The target was an O-methyltransferase domain-containing protein from Jatropha curcas, with the sequence: MDLVTEENVDELLKAQTHMWNHTLQFIKSMSLKCAVELGIPDIINNHDQPMPLSDLVSALQVNPAKTHHVYRLMRFLVHSGFFSLQEEGYLLTPFSRFLLKDTSVGSIPFISLFLDPIMMDPFNCLSRWLKNDDQTPFVTAFGKSLYEYAGHDIRANNMVNEVTACDSIFLGQVTTLKCKEVFKGLNSLVDVAGGTGNMSKSIANAFPSIKCTILDLPHVVAVVDSQGAKNLNFVAGDMFQAVPPADAVLIKWVLCDWADEYCVKILKNCKEAITRNGKQENNNKVIIIDMVMGNKNSDDDCIEAELFFDMAEMAYLTGKQRNEEEWAKLFFDAGFIKYKINYVLGPRALIEVYP

The starting design was an 89-residue minibinder, with the sequence: MSSSKGKSRLVELQYLDAATGKITTIDLDLNAEISFEQFADLYRKILNPNISEEELRKKFKKLLEEFGEDGKSATINDFLRYAFVSHYQ

Modelled complex:
């Protein structure tokens, strides 16, 4: 019996096109990576006018036999919305402005990490992983956990740290603009797993009366430059053991990496930190920045990002993205009595959690 | 850097003492070789004050095997890297 019939041929042609486009999505990501590696966003930015193809080709210094392939690449990237074309000249879009090398808030480290074989190879292991005993596809691919791998591989470690640093700079700037009320009245804040402190640097600069302390593992703290804002310091420790006392504890993009029982342990330590000194008023709190899945006001791009990051948690770590009911269960299991979700950070939210 | 007695890499580390809850400062030479006694002391102060000596010796052996240059010696910096990895296991 033939699959193709006169009655279904047009439907099958549409299905084939749809199947091709889904299967070949990786070409779009890799074409973007190529543009980043060649410095195309910066070259176009420095031209100041719509940049003709001939000028772009000259600036790239590619193999002269391959100059027509630059046109093919740019045609695809323009179709994909990463660049625009006006009157025979290329221009940046808001998306490609995120790809400028010298911006502290850029997305180049994100692209470099997630399109590296380290982060891509586990996705070749999904079906095998589902049938084996390994905790994650990353373990199936590499024989060790992501953090164990990064602890032994300086290149991998640096790539992860760069992504975290750039995101923290961006989110620090956004949060201090859109969430000022969250920080009013605080005298102290502890940034749990705050890395090199870029989020807290933004907070400390915007709110000089808040004493900010970054808590992270000794590996991170020992190598950071503490020369900076006077109201910022770094403390080595283990968030699973204790958190220093403060009016607020900030947990930015941490809890999604951990299973529920570990999140409850972290949250209990954070609750102890904000309730300890008897000077507590009703505005001592934990501040969580993370995704809250299933918000009915999210657009399709935010929903898709939430699902992508949940699949990434599954592939690399033992965590997950959580909906509001799952978040609330963690808070109540840790002994908090109320929370408020601020849906103001695109696919992420800021959650205030009260003891 | 590999450990060398002629090369120091001194840092002042603030840490939250896990037993007392107080912020304390310690001076470390990241390039210095770490003894088991220093490993145990730092591990208890920063990570887990209630860990048994038997478990500490197993972890110290694993530090030397995974991060040590020759499987027989490790530096203070190697301990810091080990603490990162073991925390996420």
């Amino acid at each position: 019996m033939d699959l193709v019939t006169e009655e279904n041929v047009d439907e099958l042609l549409k299905a084939q096109t749809h199947m091709w486009n889904h299967t070949l999505q990786f070409i779009k990501s890799m074409s973007l990576k190529c543009a980043v590696e060649l410095g195309i966003p910066d070259i176009i930015n420095n031209h100041d006018q719509p940049m003709p193809l001939s000028d772009l080709v000259s600036a790239l210094q590619v193999n002269p036999a391959k100059t027509h392939h630059v046109y093919r690449l740019m045609r695809f990237l323009v179709h994909s919305g990463f660049f625009s074309l006006q009157e025979e000249g290329y221009l940046l879009t808001p998306f490609s402005r995120f790809l400028l090398k010298d911006t502290s808030v850029g997305s180049i480290p994100f692209i470099s990490l997630f399109l590296d074989p380290i982060m891509m190879d586990p996705f070749n292991c999904l079906s095998r992983w589902l049938k084996n005993d390994d905790q994650t596809p990353f373990v199936t691919a590499f024989g060790k956990s992501l953090y164990e791998y990064a602890g032994h591989d300086i290149r991998a470690n640096n790539m992860v740290n760069e992504v975290t640093a750039c995101d923290s700079i961006f989110l620090g700037q956004v949060t201090t603009l859109k969430c000022k009320e969250v920080f009013k009245g605080l005298n102290s804040l502890v940034d749990v797993a705050g890395g090199t402190g870029n989020m807290s640097k933004s907070i400390a600069n915007a709110f000089p009366s808040i004493k900010c302390t970054i808590l992270d593992l000794p590996h991170v703290v020992a190598v950071v430059d503490s020369q900076g804002a006077k109201n910022l310091n770094f403390v080595a420790g283990d968030m699973f053991q204790a958190v220093p006392p403060a009016d607020a504890v900030l947990i930015k993009w941490v809890l999604c990496d951990w299973a529920d029982e570990y999140c409850v342990k972290i949250l209990k330590n954070c609750k102890e930190a904000i309730t300890r000194n008897g000077k507590q008023e009703n505005n001592n709190k934990v501040i969580i920045i993370d995704m809250v899945m299933g918000n009915k006001n999210s657009d399709d791009d935010c929903i898709e990002a939430e699902l992508f990051f949940d699949m990434a948690e599954m592939a690399y770590l033992t965590g997950k993205q959580r909906n509001e009911e799952e978040w609330a269960k963690l808070f109540f299991d840790a002994g908090f009595i109320k929370y408020k979700i601020n849906y103001v950070l695109g696919p992420r939210a800021l959650i205030e959690v009260y003891p | 850097m590999s450990s060398s007695k002629g090369k120091s890499r001194l840092v002042e580390l603030q840490y939250l003492d896990a037993a007392t809850g107080k912020i304390t400062t310690i001076d470390l030479d990241l390039n210095a070789e770490i003894s088991f006694e220093q490993f145990a002391d730092l591990y208890r102060k920063i990570l887990n004050p209630n860990i048994s000596e038997e478990e500490l010796r197993k972890k110290f052996k694993k530090l030397l095997e995974e991060f040590g240059e020759d499987g027989k010696s490790a530096t203070i910096n190697d301990f810091l890297r080990y603490a990162f990895v073991s925390h996420y296991q």

The site centred on a target strand, Asn233 to Ala236, and the loop that followed it. It also took in Leu217, Trp258 and two helical patches, from Pro218 to Ala222 and from Tyr147 to His152. The binder's first strand paired with the target strand through backbone hydrogen bonds from Gln14 and Leu16 to target Ala236. Its third helix spanned the helical patches, and its His87 hydrogen-bonded to target Asp238. All structures and binding effects described here were computed rather than measured.

When Leu80Gln was introduced into the starting design, predicted binding held steady. In the binder's third helix, glutamine rested against target Pro218 and His219 just as leucine had, suggesting that this contact tolerated a polar side chain. The starting design remained the running best.

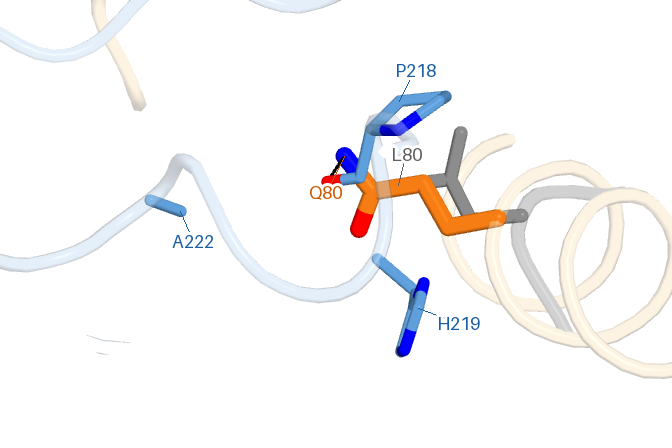
Leu80Gln is shown near target Pro218, His219 and Ala222, with the old side chain gray, the new one orange and target residues blue. Dashes in these pictures mark polar contacts in a single prediction; the description keeps to bonds found in a majority of the models.

On a first assessment, Leu13Ile seemed neutral for predicted binding and was not kept. Leucine, in the first strand, had met target Val221, Ala222 and Ala236, whereas isoleucine, which branches closer to the backbone, reached only Ala222. The narrower contact carried no evident cost.

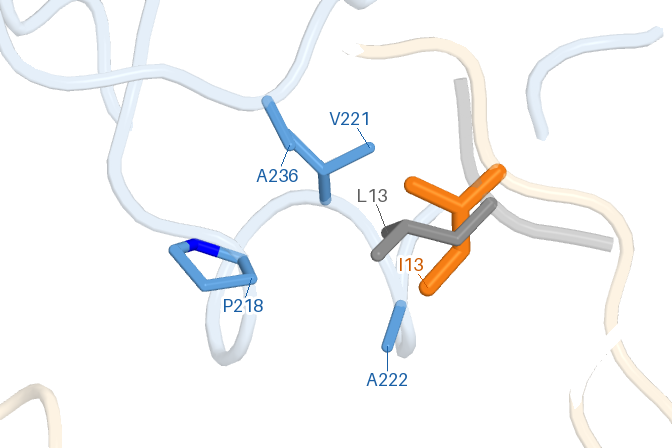
Leu13Ile is shown near target Val221, Ala222 and Ala236.

Making Tyr15Gln/Glu66Ile/Tyr88Phe sent predicted binding down. Tyr15 had lain against target Ala236, and Tyr88 against target Tyr147 and Trp258, while Glu66 had sat near the like charge of target Glu148. Any relief of that repulsion was apparently outweighed, but the candidate could not be placed reliably, leaving the cause unresolved.

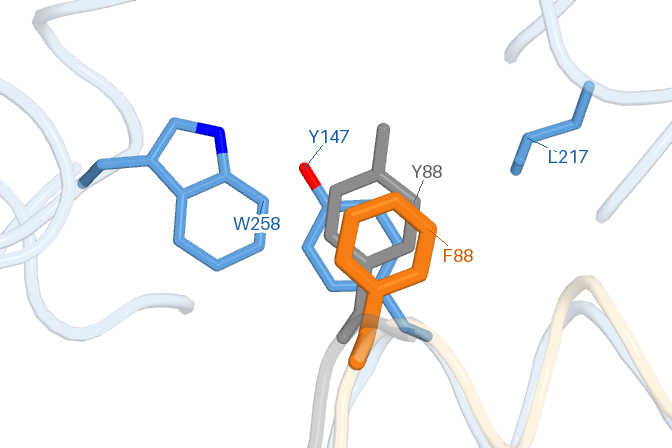
Tyr88Phe is shown near target Tyr147, Leu217 and Trp258.

In silico, the affinity of the Leu47Met/Glu66Leu candidate was on par with the running best. In the first helix, Leu47's backbone hydrogen bond to target Gln241 gave way to methionine packing against target Pro218 and Asp238. In the second, Leu66 removed the charge and met target His152. However, binder Phe67, Phe84 and Val85 lost touch with target His152, Gly151 and Glu148, respectively. Gains and losses may have cancelled, and neither swap was retained.

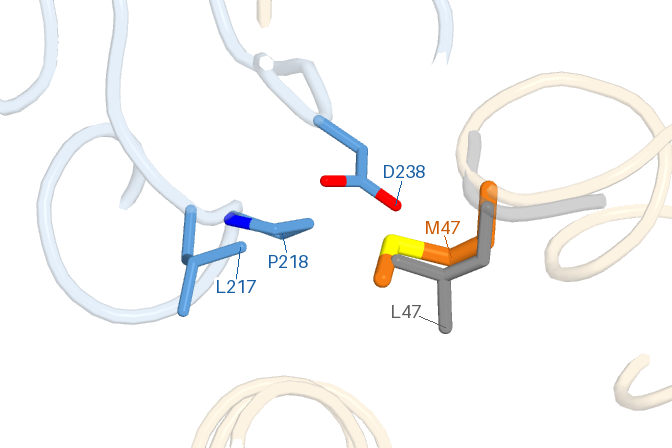
Leu47Met is shown near target Leu217, Pro218 and Asp238.

With Gln14Phe/Phe84Tyr, the design was predicted to rank below the running best as a binder. Gln14 had hydrogen-bonded to the backbone of target Phe234, which a phenylalanine side chain cannot do. Phe84 had nestled among target Tyr147, Gly151 and His219, where an added hydroxyl might fit poorly. Without a dependable model of the complex, both explanations remained conjecture.

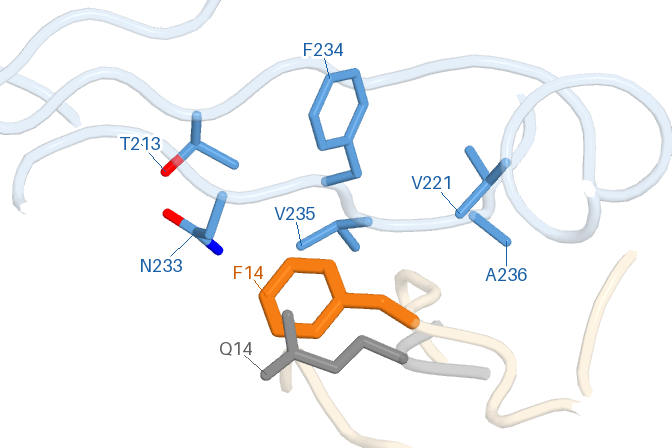
Gln14Phe, laid onto the earlier design's pose, is shown near target Phe234, Val235 and Ala236.

When Val11Leu was introduced, predicted binding improved. Valine, in the first strand, had only grazed target Ala222, whereas leucine settled against it, although binder Leu13 gave up its own contact there. The extra carbon probably supplied the reach to cover this small nonpolar residue. This candidate became the running best.

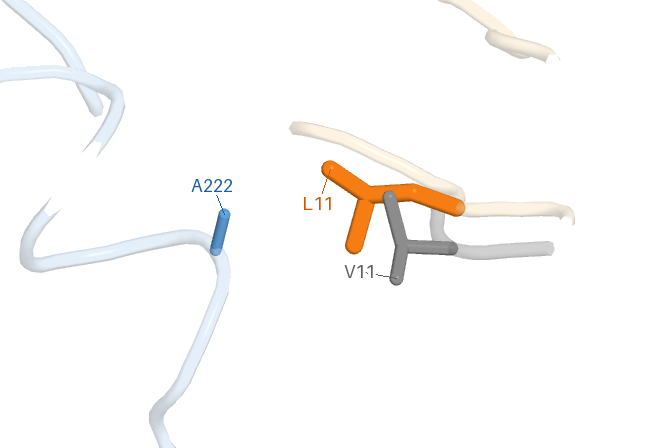
Val11Leu is shown near target Ala222.

At first look, Tyr15Lys/Arg81Gln seemed to hurt predicted binding. Lysine preserved the contact of Tyr15 with target Ala236. Arg81, in the third helix, had by now only brushed target Gly151, His152 and His219, and glutamine made no lasting contact. Losing either the aromatic ring or arginine's reach may have mattered, but these modest contact changes did not settle the question.

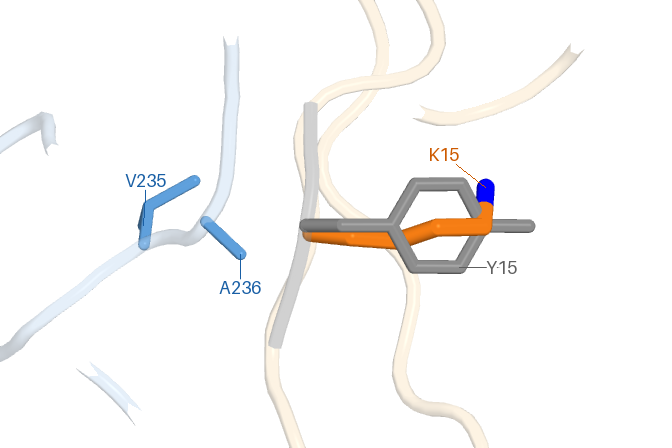
Tyr15Lys is shown near target Val235 and Ala236.

Making Thr20Glu/Ile23Tyr/Val85Asn drove predicted binding sharply down. Thr20, in a loop, had had no stable partner, but Ile23 in the second strand had touched target Val235, and Val85 in the third helix had touched target Glu148. Replacing compact nonpolar groups with bulkier or more polar ones may have spoiled those fits, though no reliable bound arrangement emerged to confirm it.

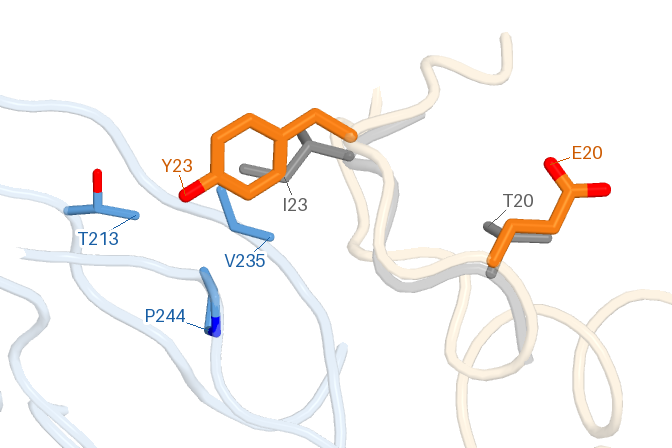
Ile23Tyr and Thr20Glu are shown with target Thr213, Val235 and Pro244.

The computed affinity of the Tyr15Phe/Gly21Tyr candidate declined steeply relative to the running best. The first swap removed a hydroxyl from the ring beside target Ala236. The second put a large ring in the second strand, where glycine had scarcely reached target Pro245. The binder may have needed glycine's small size or flexibility, but the candidate's placement was uncertain and neither swap was tested alone.

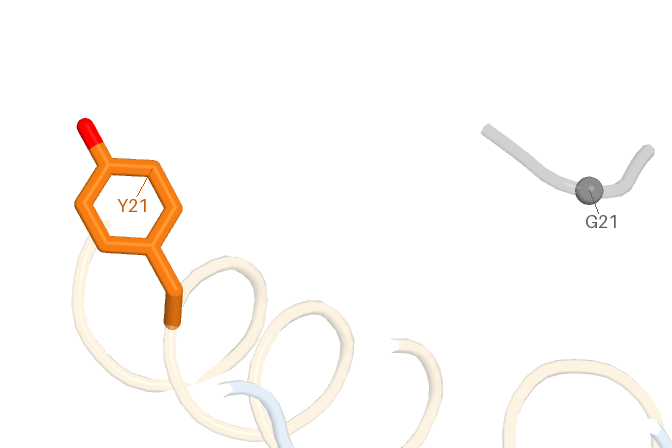
Gly21Tyr is shown with the variant laid onto the earlier design's pose.

With Ala83Thr/Phe84Met, the design was expected to rank above the running best as a binder. In the third helix, Ala83 had only skimmed target Leu217, while threonine pressed against target Pro218. Methionine kept the contacts of Phe84 with target Gly151 and His219 and exchanged Tyr147 for Ala150, perhaps because a flexible chain could follow the surface of these small residues. Both swaps were carried forward.

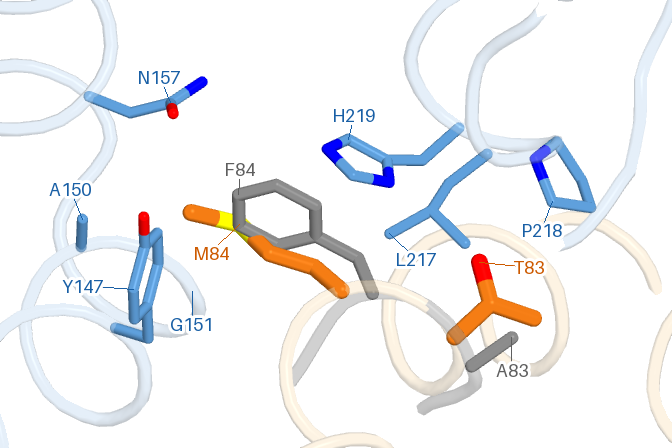
Ala83Thr and Phe84Met are shown near target Tyr147, Ala150, Gly151, Leu217, Pro218 and His219.

When Leu16Tyr/Ala18Gln/Tyr88Phe was introduced into the running best, modelled binding improved. Tyr16 retained the backbone bond to target Ala236 and extended leucine's coverage of target Ala242, Val243 and Pro244 to Pro245, consistent with the tendency of aromatic rings to pack against proline. In the adjoining binder loop, Gln18 reached target Ala242, where alanine had made no consistent contact. Phe88 stayed against target Tyr147 and Trp258. The gain could not be apportioned, and all three swaps were kept.

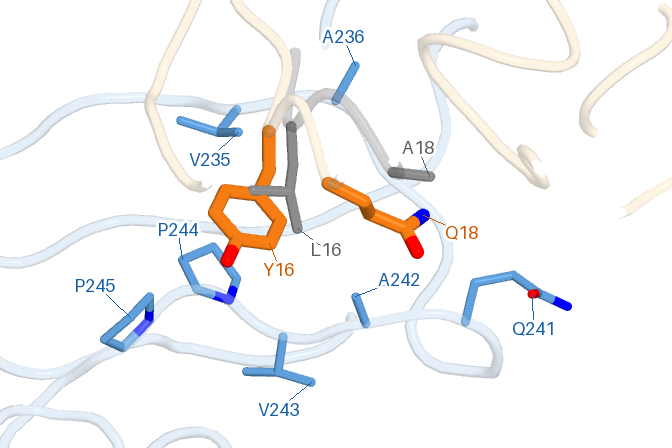
Leu16Tyr and Ala18Gln are shown near target Ala236, Ala242, Val243, Pro244 and Pro245.

On initial assessment, the reversion Thr83Ala seemed to weaken predicted binding. In the running best, Thr83 had both touched target Pro218 and hydrogen-bonded to the backbone of target His219. Alanine kept only the proline contact. This single swap isolated a contribution from threonine, most plausibly through its hydroxyl.

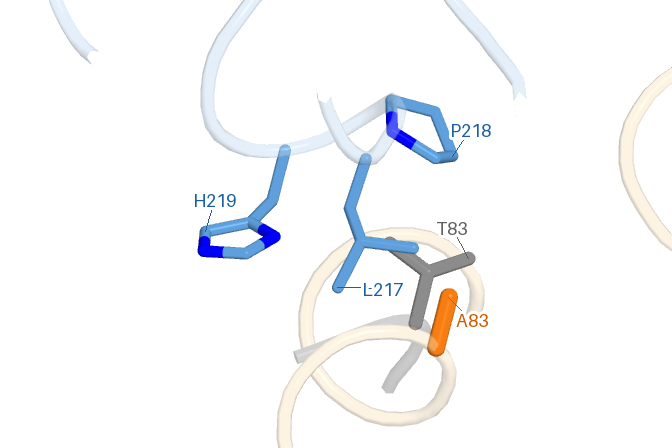
Thr83Ala is shown near target Leu217, Pro218 and His219.

Making Leu80Tyr/Phe88Ala lowered predicted binding greatly. Tyr80 engaged target Pro218, His219 and Ala222, which leucine had by then only grazed. However, Ala88 held target Tyr147 without reaching Trp258, and binder His87 lost target Phe240. Although binder Gln89 now met the tryptophan, it was probably a poor substitute for a ring in this aromatic patch. A penalty from Tyr80 could not be excluded.

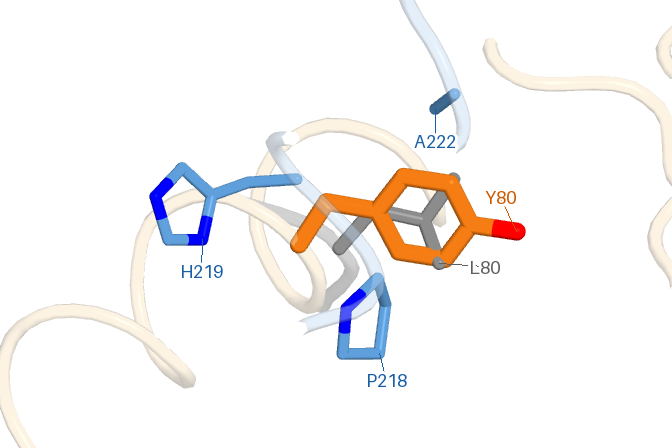
Leu80Tyr is shown near target Pro218, His219 and Ala222.

In silico, the affinity of the Tyr16Leu/Leu80Met/Phe88His candidate fell relative to the running best. Leu16 no longer reached target Pro245, and binder Gln18 lost target Ala242. Met80 made fuller contact with target Pro218, His219 and Ala222, while His88 remained against target Tyr147 and Trp258. Reduced coverage of the target loop, or the more polar ring at binder position 88, could have accounted for the decline.

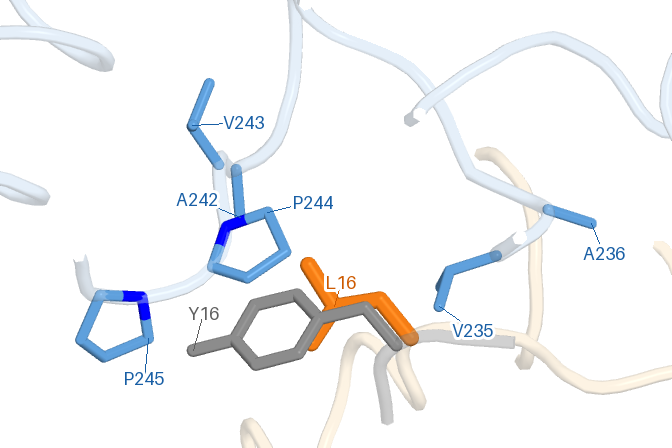
Tyr16Leu is shown near target Ala236, Ala242, Val243, Pro244 and Pro245.

With Tyr16Leu/Leu47Met/Met84Ile, the design was predicted to rank far below the running best. Leu16 again fell short of target Pro245, and Gln18 again lost target Ala242, while Met47 added a contact with target Leu217. Ile84 kept target His219 but relinquished Ala150 and Gly151, suggesting that a shorter, branched side chain could not bridge the two helical patches, although its effect was not isolated.

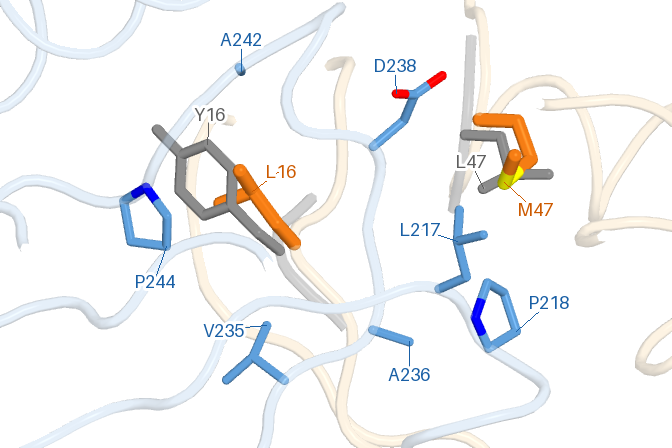
Tyr16Leu and Leu47Met are shown with target Leu217, Pro218, Ala236, Asp238, Ala242 and Pro244.

When Tyr15Val was introduced, predicted binding declined. Tyrosine had rested on target Ala236, whereas valine made only glancing contact with it and with target Val235. Elsewhere, binder Leu47 lost target Pro218, and binder Glu66 approached the like-charged target Glu148. The large ring may therefore have helped seat the binder as a whole.

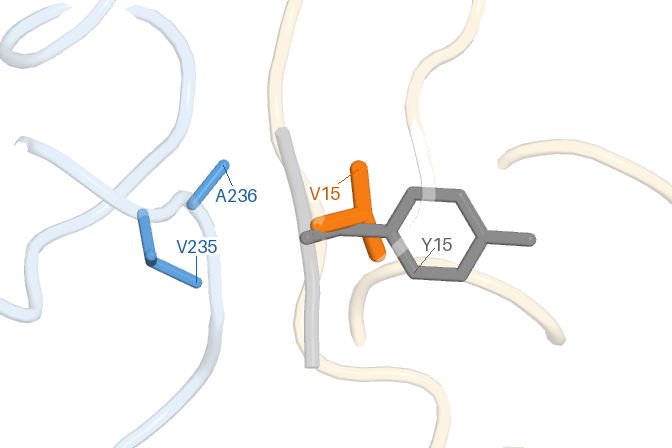
Tyr15Val is shown near target Val235 and Ala236.

The best design overall carried Val11Leu/Leu16Tyr/Ala18Gln/Ala83Thr/Phe84Met/Tyr88Phe. It had a confidently modelled interface and was predicted to bind far better than the starting design. Its sequence was: MSSSKGKSRLLELQYYDQATGKITTIDLDLNAEISFEQFADLYRKILNPNISEEELRKKFKKLLEEFGEDGKSATINDFLRYTMVSHFQ

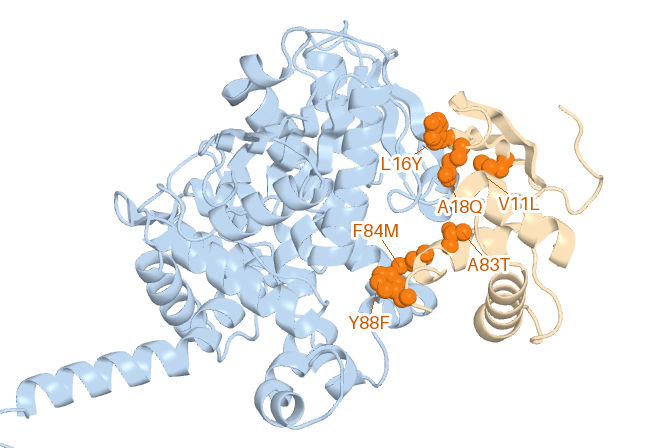
The whole final complex is shown with the target pale blue, the binder pale orange and side chains that differ from the start as orange spheres.

Taken together, the predictions favored a binder strand paired to target Ala236 through the backbone at positions 14 and 16. Around it, they favored leucine at 11 to reach target Ala222, tyrosine at 15 and, as part of a joint change, tyrosine at 16 and glutamine at 18 along the target loop. In the third helix, they preferred a hydrogen-bonding threonine at 83, alongside a side chain at 84 long enough to span target Gly151 and His219. Near the binder's end, His87 against target Asp238 went unvaried, and a largely nonpolar aromatic ring at 88 appeared to suit target Tyr147 and Trp258. Binder positions 13 and 80 tolerated isoleucine and glutamine, respectively. The predictions disfavored shrinking binder residues 15 or 83 and, on the less certain evidence of combined swaps, bulky rings at 14, 21 or 23, isoleucine at 84, asparagine at 85, and alanine or histidine at 88.